# Designing a minibinder against the protein component of bacterial ribonuclease P

The surface this binder covers on the protein component of bacterial ribonuclease P includes strand residues, the loops around them and the end of the C-terminal helix. It mixes hydrophobic side chains with charged groups and accessible backbone. The binder is a helical miniprotein of 79 residues that meets this surface with its first and third helices.

Target sequence: MLAKDIKLSRKDNIREIIEKGTEIRSSYFVIKISPSDSDHTKFAVVVSSKISKKAVERNKLRRRIYEIIRLNLNKFSIEPAEKIVILTRSRAISASYKTLENELIKIL

Starting binder sequence: SEELEILKEKIPYRFELLYMVYKTLDKKGYLTEEEKKEYKEIAKGVAEAKTVEEKKAVLKRIYRLQFILLKKEEAKRAQ

Backbone model:
């Protein structure tokens, strides 16, 4: 693989991070954070069916958020590494790419 | 610069996250005097840092203390 994998894996117990992680809320996201022993920060993006009933819309938003993260990794100065779950809020489905990008750069 | 503007907006969010875990541990009496001192120095730095380099240094201290406190919270949950 030519680039680092930024996605949390099944072994990372994403549900526990959502339930017990430290939380930040913004207009577009709820961010859940736990500490990590790995050498780099990894992410999971969760888009609830409450956001949109259309799976194609949810998947598009999820892919867009992962793309934003990948393209802006150099702007995230997270050391030591964290496990981060990004839960979208309803406003995220109708937000522009640039709006989501700016918000994630601010938070992460 | 673009980097300065990013830091100006990011620091409040990350300091809020630090505050949340700090407050939780303080209520339970789990903070050492060294951790309390570092938190106060970080808060002063958040208010006073102006240059890119100063803001980067403050952010690095935020991340470090946050990691320490998150690990402590996790360890206390397991007891």
């Amino acid at each position: 693989m030519l680039a680092k994998d930024i996605k949390l894996s099944r072994k990372d117990n994403i549900r526990e991070i959502i339930e017990k992680g430290t939380e930040i809320r913004s207009s577009y996201f709820v961010i859940k954070i736990s500490p990590s022993d790995s050498d780099h920060t990894k992410f999971a993006v969760v888009v609830s069916s409450k956001i949109s009933k259309k799976a194609v819309e949810r998947n598009k938003l999820r892919r867009r958020i992962y793309e934003i993260i990948r393209l802006n990794l150099n702007k995230f100065s997270i050391e030591p590494a964290e496990k981060i779950v990004i839960l979208t809020r309803s406003r995220a489905i109708s937000a522009s790419y640039k709006t989501l990008e700016n918000e994630l750069i601010k938070i992460l | 610069s673009e980097e300065l503007e990013i830091l100006k907006e990011k620091i409040p969010y990350r300091f809020e996250l630090l505050y949340m875990v700090y407050k939780t541990l303080d209520k339970k009496g789990y903070l050492t005097e060294e951790e309390k001192k570092e938190y106060k120095e970080i808060a002063k730095g958040v208010a006073e840092a102006k240059t890119v380099e100063e803001k980067k240094a403050v952010l690095k201290r935020i991340y470090r203390l946050q990691f320490i406190l998150l690990k402590k919270e996790e360890a206390k949950r397991a007891q």

All structures and outcomes here come from computed predictions, and no affinity has been measured. Each variant is built on and compared with the working design, meaning the best one so far.

## Arginine 14 to asparagine

With arginine 14 changed to asparagine, the predicted interaction is badly undermined. In the starting binder, Arg14 extends from the first helix to form a salt bridge with target Glu82 and hydrogen bonds to the backbone of target Ile107 and Leu108. The variant has no reliable pose, so its contacts cannot be read. Asparagine is short and neutral, and probably cannot link the acidic side chain to the end of the target chain as arginine does. Arg14 stays.

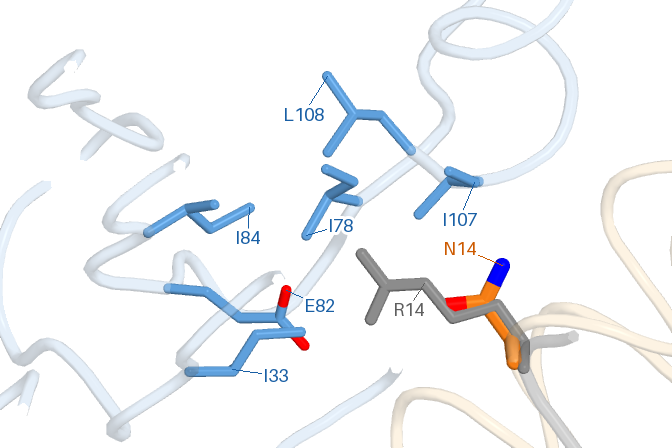
Arginine 14 to asparagine, overlaid on the earlier design's pose near target Glu82, Ile107 and Leu108, with the old side chain gray, the new one orange and target residues blue. Throughout, dashed lines are the polar contacts of just the one model drawn; the text goes by what most predictions agree on, which may be fewer bonds.

## Leucine 17 to phenylalanine

Leucine 17 to phenylalanine on the binder sends predicted binding sharply up. Leu17, also on the first helix, rests against target Thr22, Ile24 and Ile33. Phenylalanine keeps those partners and also reaches target Glu23. The likely explanation is that its broad ring covers this largely nonpolar patch more completely than leucine can. This variant becomes the working design.

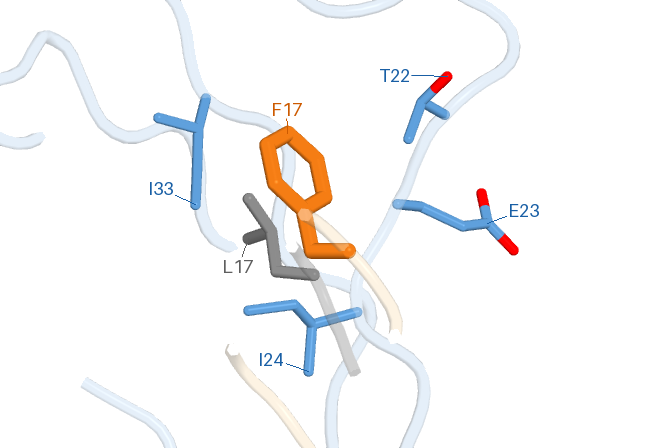
Leucine 17 to phenylalanine, with target Thr22, Glu23, Ile24 and Ile33.

## Methionine 20 to glutamine

The change is methionine 20 to glutamine, and the binder's modelled hold on the target gets tighter. About a helical turn beyond Phe17, binder Met20 lies against target Thr22. Glutamine preserves that contact and adds a hydrogen bond to the backbone of target Glu23. Loop backbone often has polar groups available for pairing, and an amide of roughly methionine's length seems well placed to use them. Gln20 is carried forward.

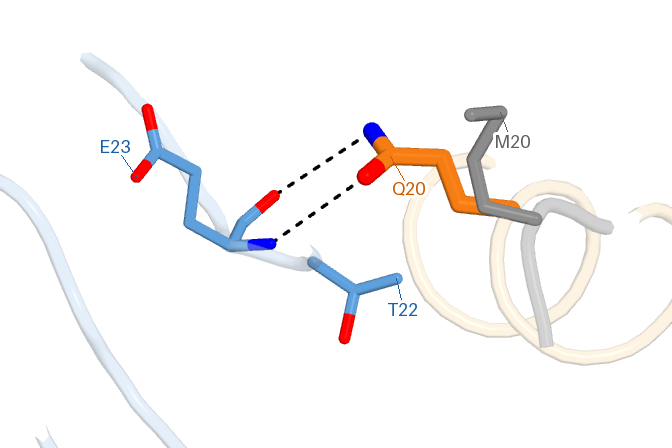
Methionine 20 to glutamine, beside target Thr22 and Glu23.

## Tyrosine 39 to phenylalanine and tyrosine 63 to phenylalanine

Changing both tyrosine 39 and tyrosine 63 to phenylalanine reinforces the predicted interaction. Each mutation removes a hydroxyl and leaves the ring. Binder position 39, on the second helix, has no persistent contact with the target in either form, while position 63, on the third, sits against target Ile78 in both.

The differences appear elsewhere. Binder Lys10 gains a hydrogen bond to the backbone of target Phe76, and binder Leu70 gains contact with target Ser34, although binder Arg77 also comes near the like-charged target Lys20. A small adjustment in how the binder sits could account for the gain, but neither mutation can be credited alone. Both join the working design.

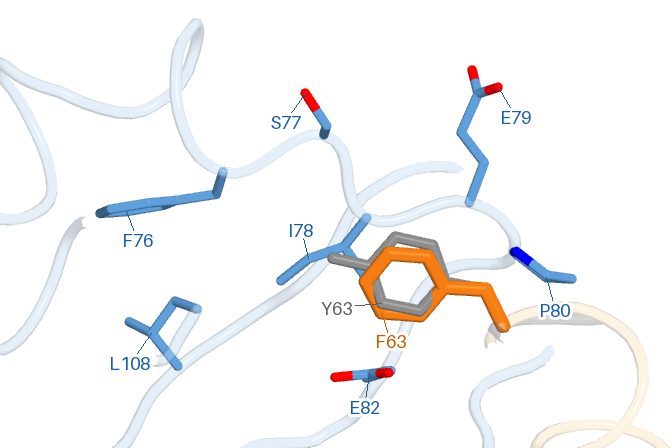
Tyrosine 63 to phenylalanine, with target Ile78 and nearby residues including Ser77, Pro80 and Leu108.

## Phenylalanine 17 to leucine and glutamine 20 to tyrosine

With phenylalanine 17 to leucine and glutamine 20 to tyrosine on the binder, predicted binding falls far below that of the working design. Both positions lose touch with target Glu23: leucine no longer reaches it, and tyrosine lies against target Thr22 without making glutamine's backbone hydrogen bond. Binder Lys10, Tyr13 and Arg14 also give up some packing. The result agrees with the earlier gains from Phe17 and Gln20, though it doesn't show how much each mutation costs. Neither is kept.

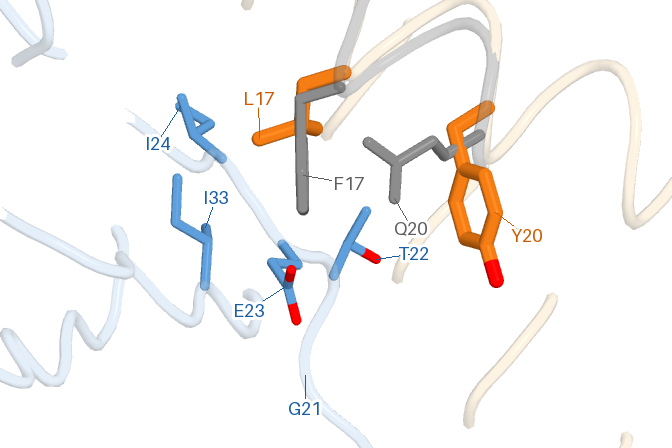
Phenylalanine 17 to leucine and glutamine 20 to tyrosine, near target Thr22, Glu23, Ile24 and Ile33.

## Glutamate 74 to alanine

Here the mutation is glutamate 74 to alanine, and the computed hold becomes much looser. Glu74, late in the binder's third helix, leans on target Pro35, whereas alanine makes no lasting contact. Across the interface, binder Tyr13 loses target Ile24 and Ser26, and binder Lys10 loses its bond to target Phe76. These distant losses suggest that the whole binder sits a little differently without the glutamate. Glu74 is retained.

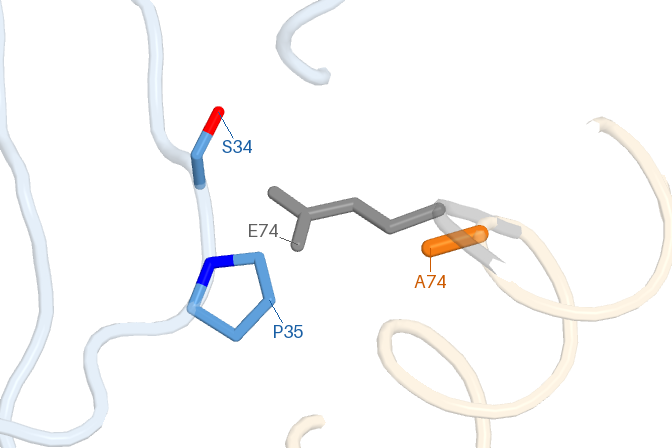
Glutamate 74 to alanine, next to target Ser34 and Pro35.

## Leucine 70 to arginine and glutamate 74 to serine

Under leucine 70 to arginine and glutamate 74 to serine, the modelled interaction is severely weakened. In the working design both residues touch target Pro35, and Leu70 also touches target Ser34. The variant cannot be placed with confidence. Putting a long, charged side chain at a packing position while shortening its neighbour plausibly disrupts this patch, but the two effects are inseparable here. The pair is discarded.

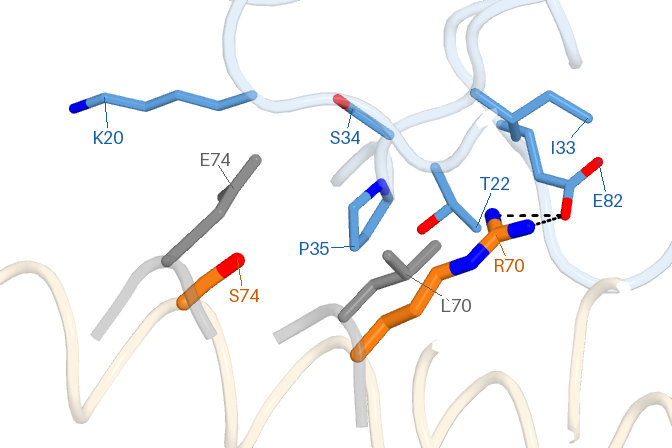
Leucine 70 to arginine and glutamate 74 to serine, around target Ile33, Ser34 and Pro35.

## Phenylalanine 63 to valine and glutamine 66 to histidine

Phenylalanine 63 to valine plus glutamine 66 to histidine takes predicted binding a long way down. Binder Phe63 lies against target Ile78, while the smaller valine only grazes target Ser77, Glu79 and Pro80. Binder Gln66 hydrogen bonds to target Glu82, and histidine trades that bond for packing against target Ile33.

The first helix rearranges its contacts too, with binder Phe17 gaining target Ile31 and losing target Glu23. The new contacts apparently fail to compensate for the lost ones, and either mutation could be responsible. The working design is unchanged.

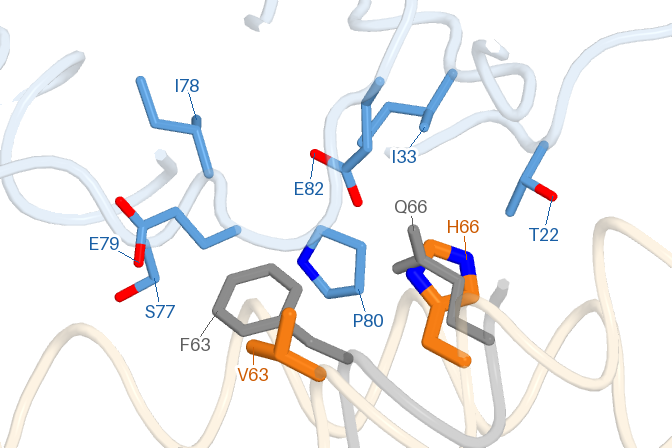
Phenylalanine 63 to valine and glutamine 66 to histidine, with target Ile33, Ile78, Pro80 and Glu82.

## Isoleucine 6 to phenylalanine

Swap isoleucine 6 to phenylalanine, and the expected grip is much looser. Both side chains contact target Ile105 in the C-terminal helix, so the local contact doesn't explain the drop. Further along the binder, Lys10 loses its bond to target Phe76, Arg14 comes off target Ile24, and Gln20 stops packing against target Thr22. One reading is that the bulkier ring nudges the first helix out of position. Ile6 remains.

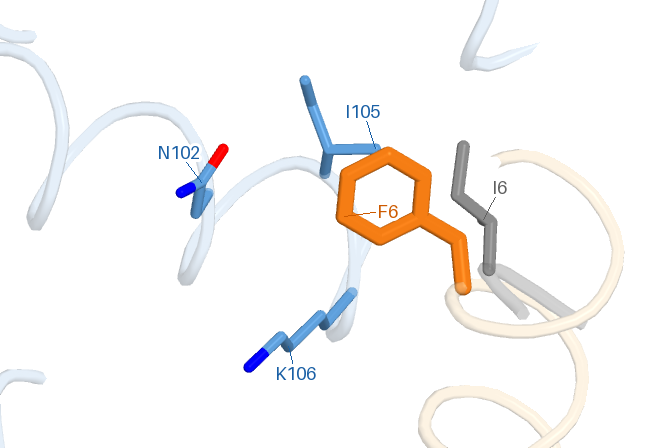
Isoleucine 6 to phenylalanine, beside target Asn102, Ile105 and Lys106.

## Arginine 64 to lysine

With arginine 64 changed to lysine, the predicted interaction is essentially undisturbed. This third-helix residue only brushes target Pro80 in either form. The mutation preserves positive charge at the rim of the interface, where little seems to depend on the exact side chain. With no clear gain, the working design keeps Arg64.

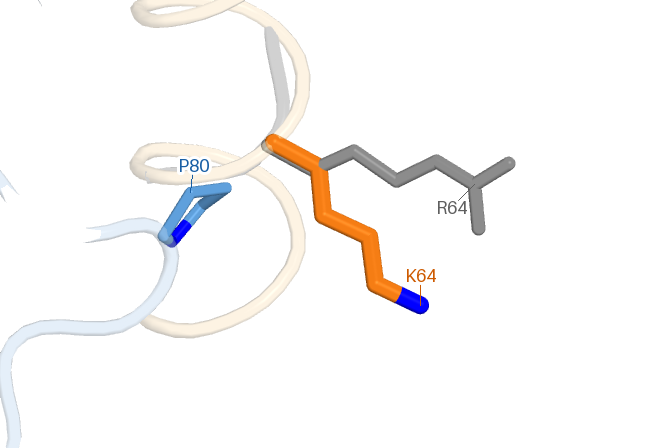
Arginine 64 to lysine, near target Pro80.

## Tyrosine 13 to lysine and leucine 70 to tyrosine

Tyrosine 13 to lysine together with leucine 70 to tyrosine leaves predicted binding far lower. Binder Tyr13 normally spans target Ile24, Ser26, Lys106 and Ile107, and binder Leu70 fits against target Ser34 and Pro35. No trustworthy pose emerges for the variant. Lysine would replace a broad ring with a positive charge near target Lys106, and tyrosine might crowd the space that leucine occupies. Both explanations are untested, and neither mutation is adopted.

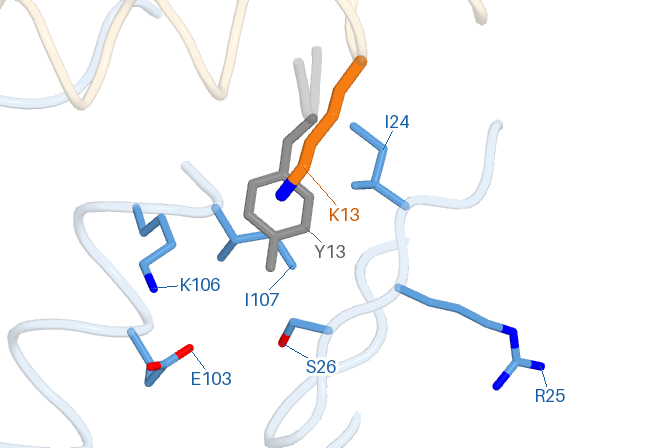
Tyrosine 13 to lysine, with target Ile24, Ser26, Lys106 and Ile107.

## Phenylalanine 67 to histidine

For phenylalanine 67 to histidine, the modelled hold is neither clearly tighter nor clearly looser. Binder Phe67 touches target Pro35 and Pro80, and histidine keeps only Pro80. A smaller, more polar ring appears sufficient here.

Binder Lys10 gains packing against target Ile107 but loses its bond to target Phe76, and binder Arg14 loses its bond to target Leu108. Since the outcome holds steady, losing the Phe76 bond is probably not enough to explain the drops in other variants. Phe67 stays.

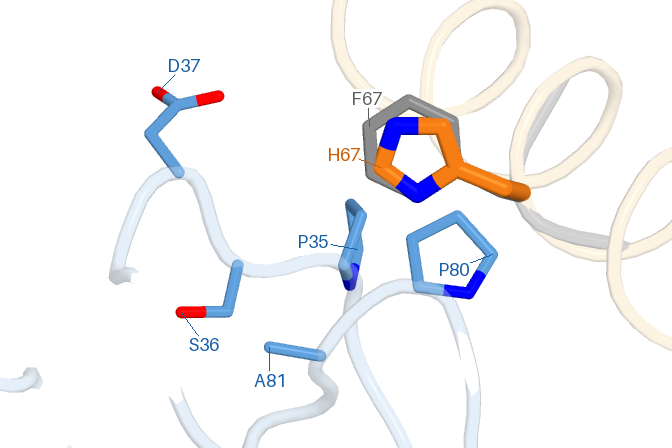
Phenylalanine 67 to histidine, with target Pro35, Pro80 and their neighbours.

## Glutamate 2 to tyrosine and isoleucine 6 to alanine

Changing glutamate 2 to tyrosine and isoleucine 6 to alanine undermines the predicted interaction. Binder Glu2 has only a glancing contact with target Lys75, and tyrosine finds no stable partner. Alanine no longer reaches target Ile105, and binder Lys10 and Arg14 lose some contacts as well. Alongside the phenylalanine result, this suggests that position 6 suits a medium-sized hydrophobic side chain, although the mutation at position 2 may contribute. Neither is carried forward.

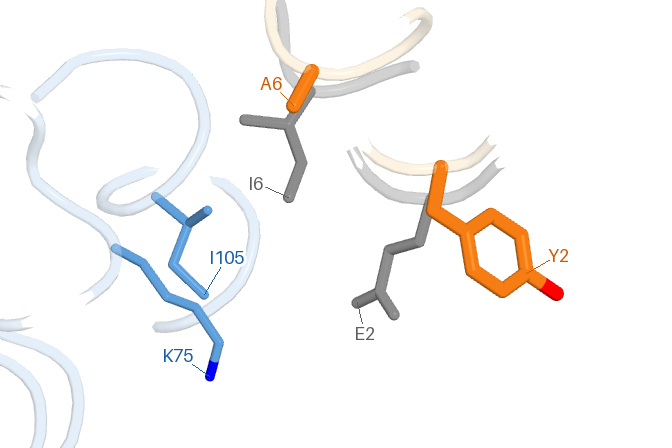
Isoleucine 6 to alanine and glutamate 2 to tyrosine, near target Lys75 and Ile105.

## Glutamate 74 to leucine

Glutamate 74 to leucine on the binder brings predicted binding steeply down. Leucine still contacts target Pro35, yet binder Lys10 and Tyr13 lose the same contacts they lose with alanine here. Touching the proline is therefore unlikely to be all that Glu74 contributes. Its negative charge may matter near this lysine-rich target, but the contacts don't establish that. The working design keeps Glu74.

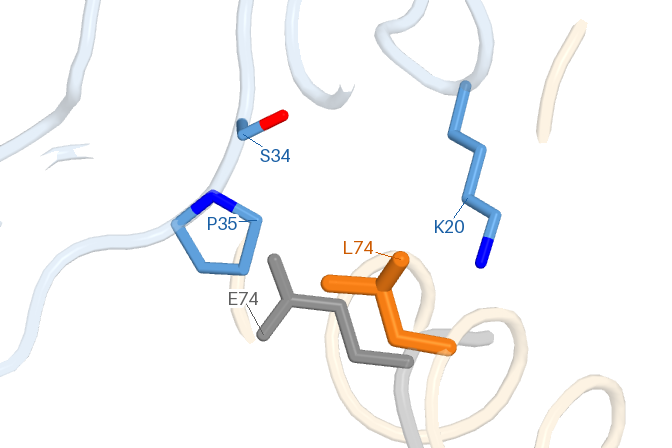
Glutamate 74 to leucine, with target Lys20, Ser34 and Pro35.

## Glutamate 9 to isoleucine and phenylalanine 67 to leucine

The mutations are glutamate 9 to isoleucine and phenylalanine 67 to leucine, and the computed hold is far looser. Binder Glu9 packs against target Lys106 and forms a salt bridge with it, which isoleucine cannot do. Leucine removes the binder's ring from beside target Pro35 and Pro80. The variant has no dependable pose to inspect. Histidine's tolerance at position 67 doesn't clear leucine, since histidine is still a flat ring, so the cause remains open. Both mutations are dropped.

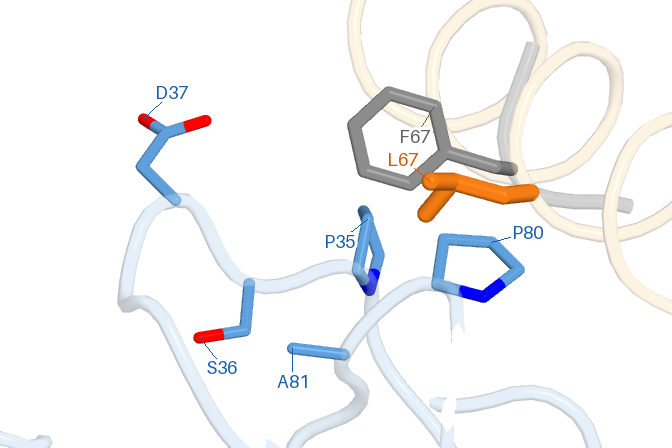
Phenylalanine 67 to leucine, beside target Pro35, Asp37 and Pro80.

## Glutamine 20 to glutamate

With glutamine 20 changed to glutamate, the predicted interaction is greatly weakened. The bond to the backbone of target Glu23 disappears, and the side chain now only skims target Thr22. Binder Arg14 and Phe63 also lose packing against target Ile24 and Ile78, respectively. Glutamate has nearly the same shape as glutamine, but it cannot normally donate a hydrogen bond and it brings negative charge near target Glu23. Either difference could explain the loss. Gln20 is retained.

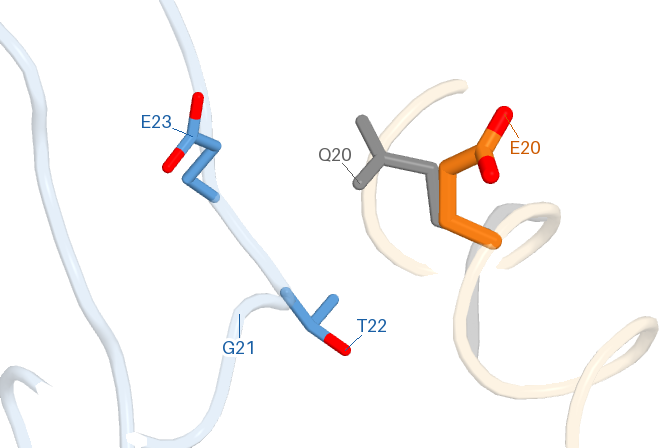
Glutamine 20 to glutamate, with target Gly21, Thr22 and Glu23.

## Leucine 70 to alanine

Leucine 70 to alanine puts predicted binding far below that of the working design. Alanine still touches target Pro35 but loses target Ser34. Binder Gln66 also loses its hydrogen bond to target Glu82, and new packing by binder Glu16 and Arg77 doesn't appear to compensate. Leucine's bulk probably helps seat the third helix against the strand. The unfavorable arginine and tyrosine variants are consistent with a need for this particular fit, though both carry a second mutation. Leu70 stays.

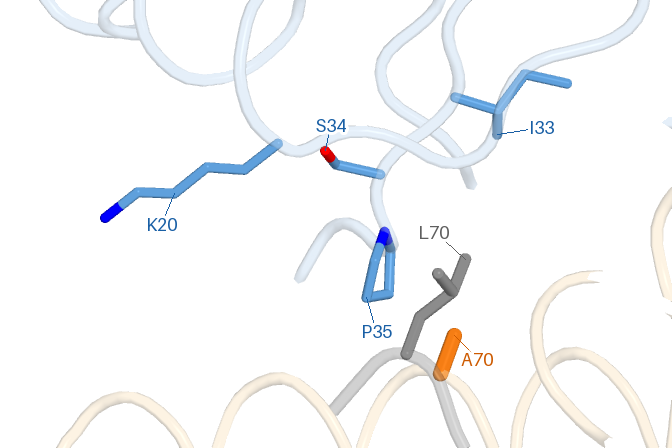
Leucine 70 to alanine, near target Ile33, Ser34 and Pro35.

## The final design

The best design overall carries leucine 17 to phenylalanine, methionine 20 to glutamine, tyrosine 39 to phenylalanine and tyrosine 63 to phenylalanine. Its interface is confidently modelled, and its predicted binding is far better than that of the starting binder.

Final binder sequence: SEELEILKEKIPYRFEFLYQVYKTLDKKGYLTEEEKKEFKEIAKGVAEAKTVEEKKAVLKRIFRLQFILLKKEEAKRAQ

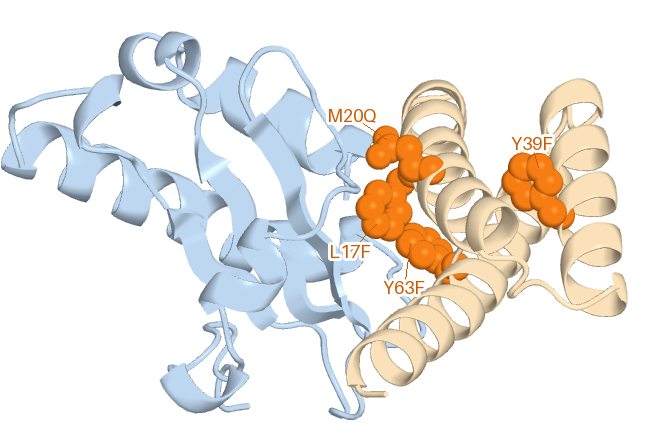
The whole final complex, with the target pale blue, the binder pale orange and the side chains that differ from the start as orange spheres.

## What this target wants from a binder

On the binder's first helix, the predictions favor arginine at 14 to link target Glu82 with the C-terminal backbone, phenylalanine at 17 to cover target Thr22, Ile24 and Ile33, and a neutral amide at 20 to bond with the backbone of target Glu23. Position 6 appears to suit isoleucine against target Ile105. On the third helix, they favor leucine at 70 and glutamate at 74, both beside target Pro35.

Binder Glu9, Tyr13, Phe63 and Gln66 also look worth keeping, though that evidence comes only from paired mutations. There is some freedom for lysine at binder position 64 or histidine at 67.

The predictions argue against shortening binder Arg14 or Leu70, putting a bulky ring at 6 or a negative charge at 20, and replacing Glu74 with a nonpolar side chain. Extra bulk or hydrophobicity is no general remedy on this surface, where the favored side chains match the local shape and pair with nearby polar groups.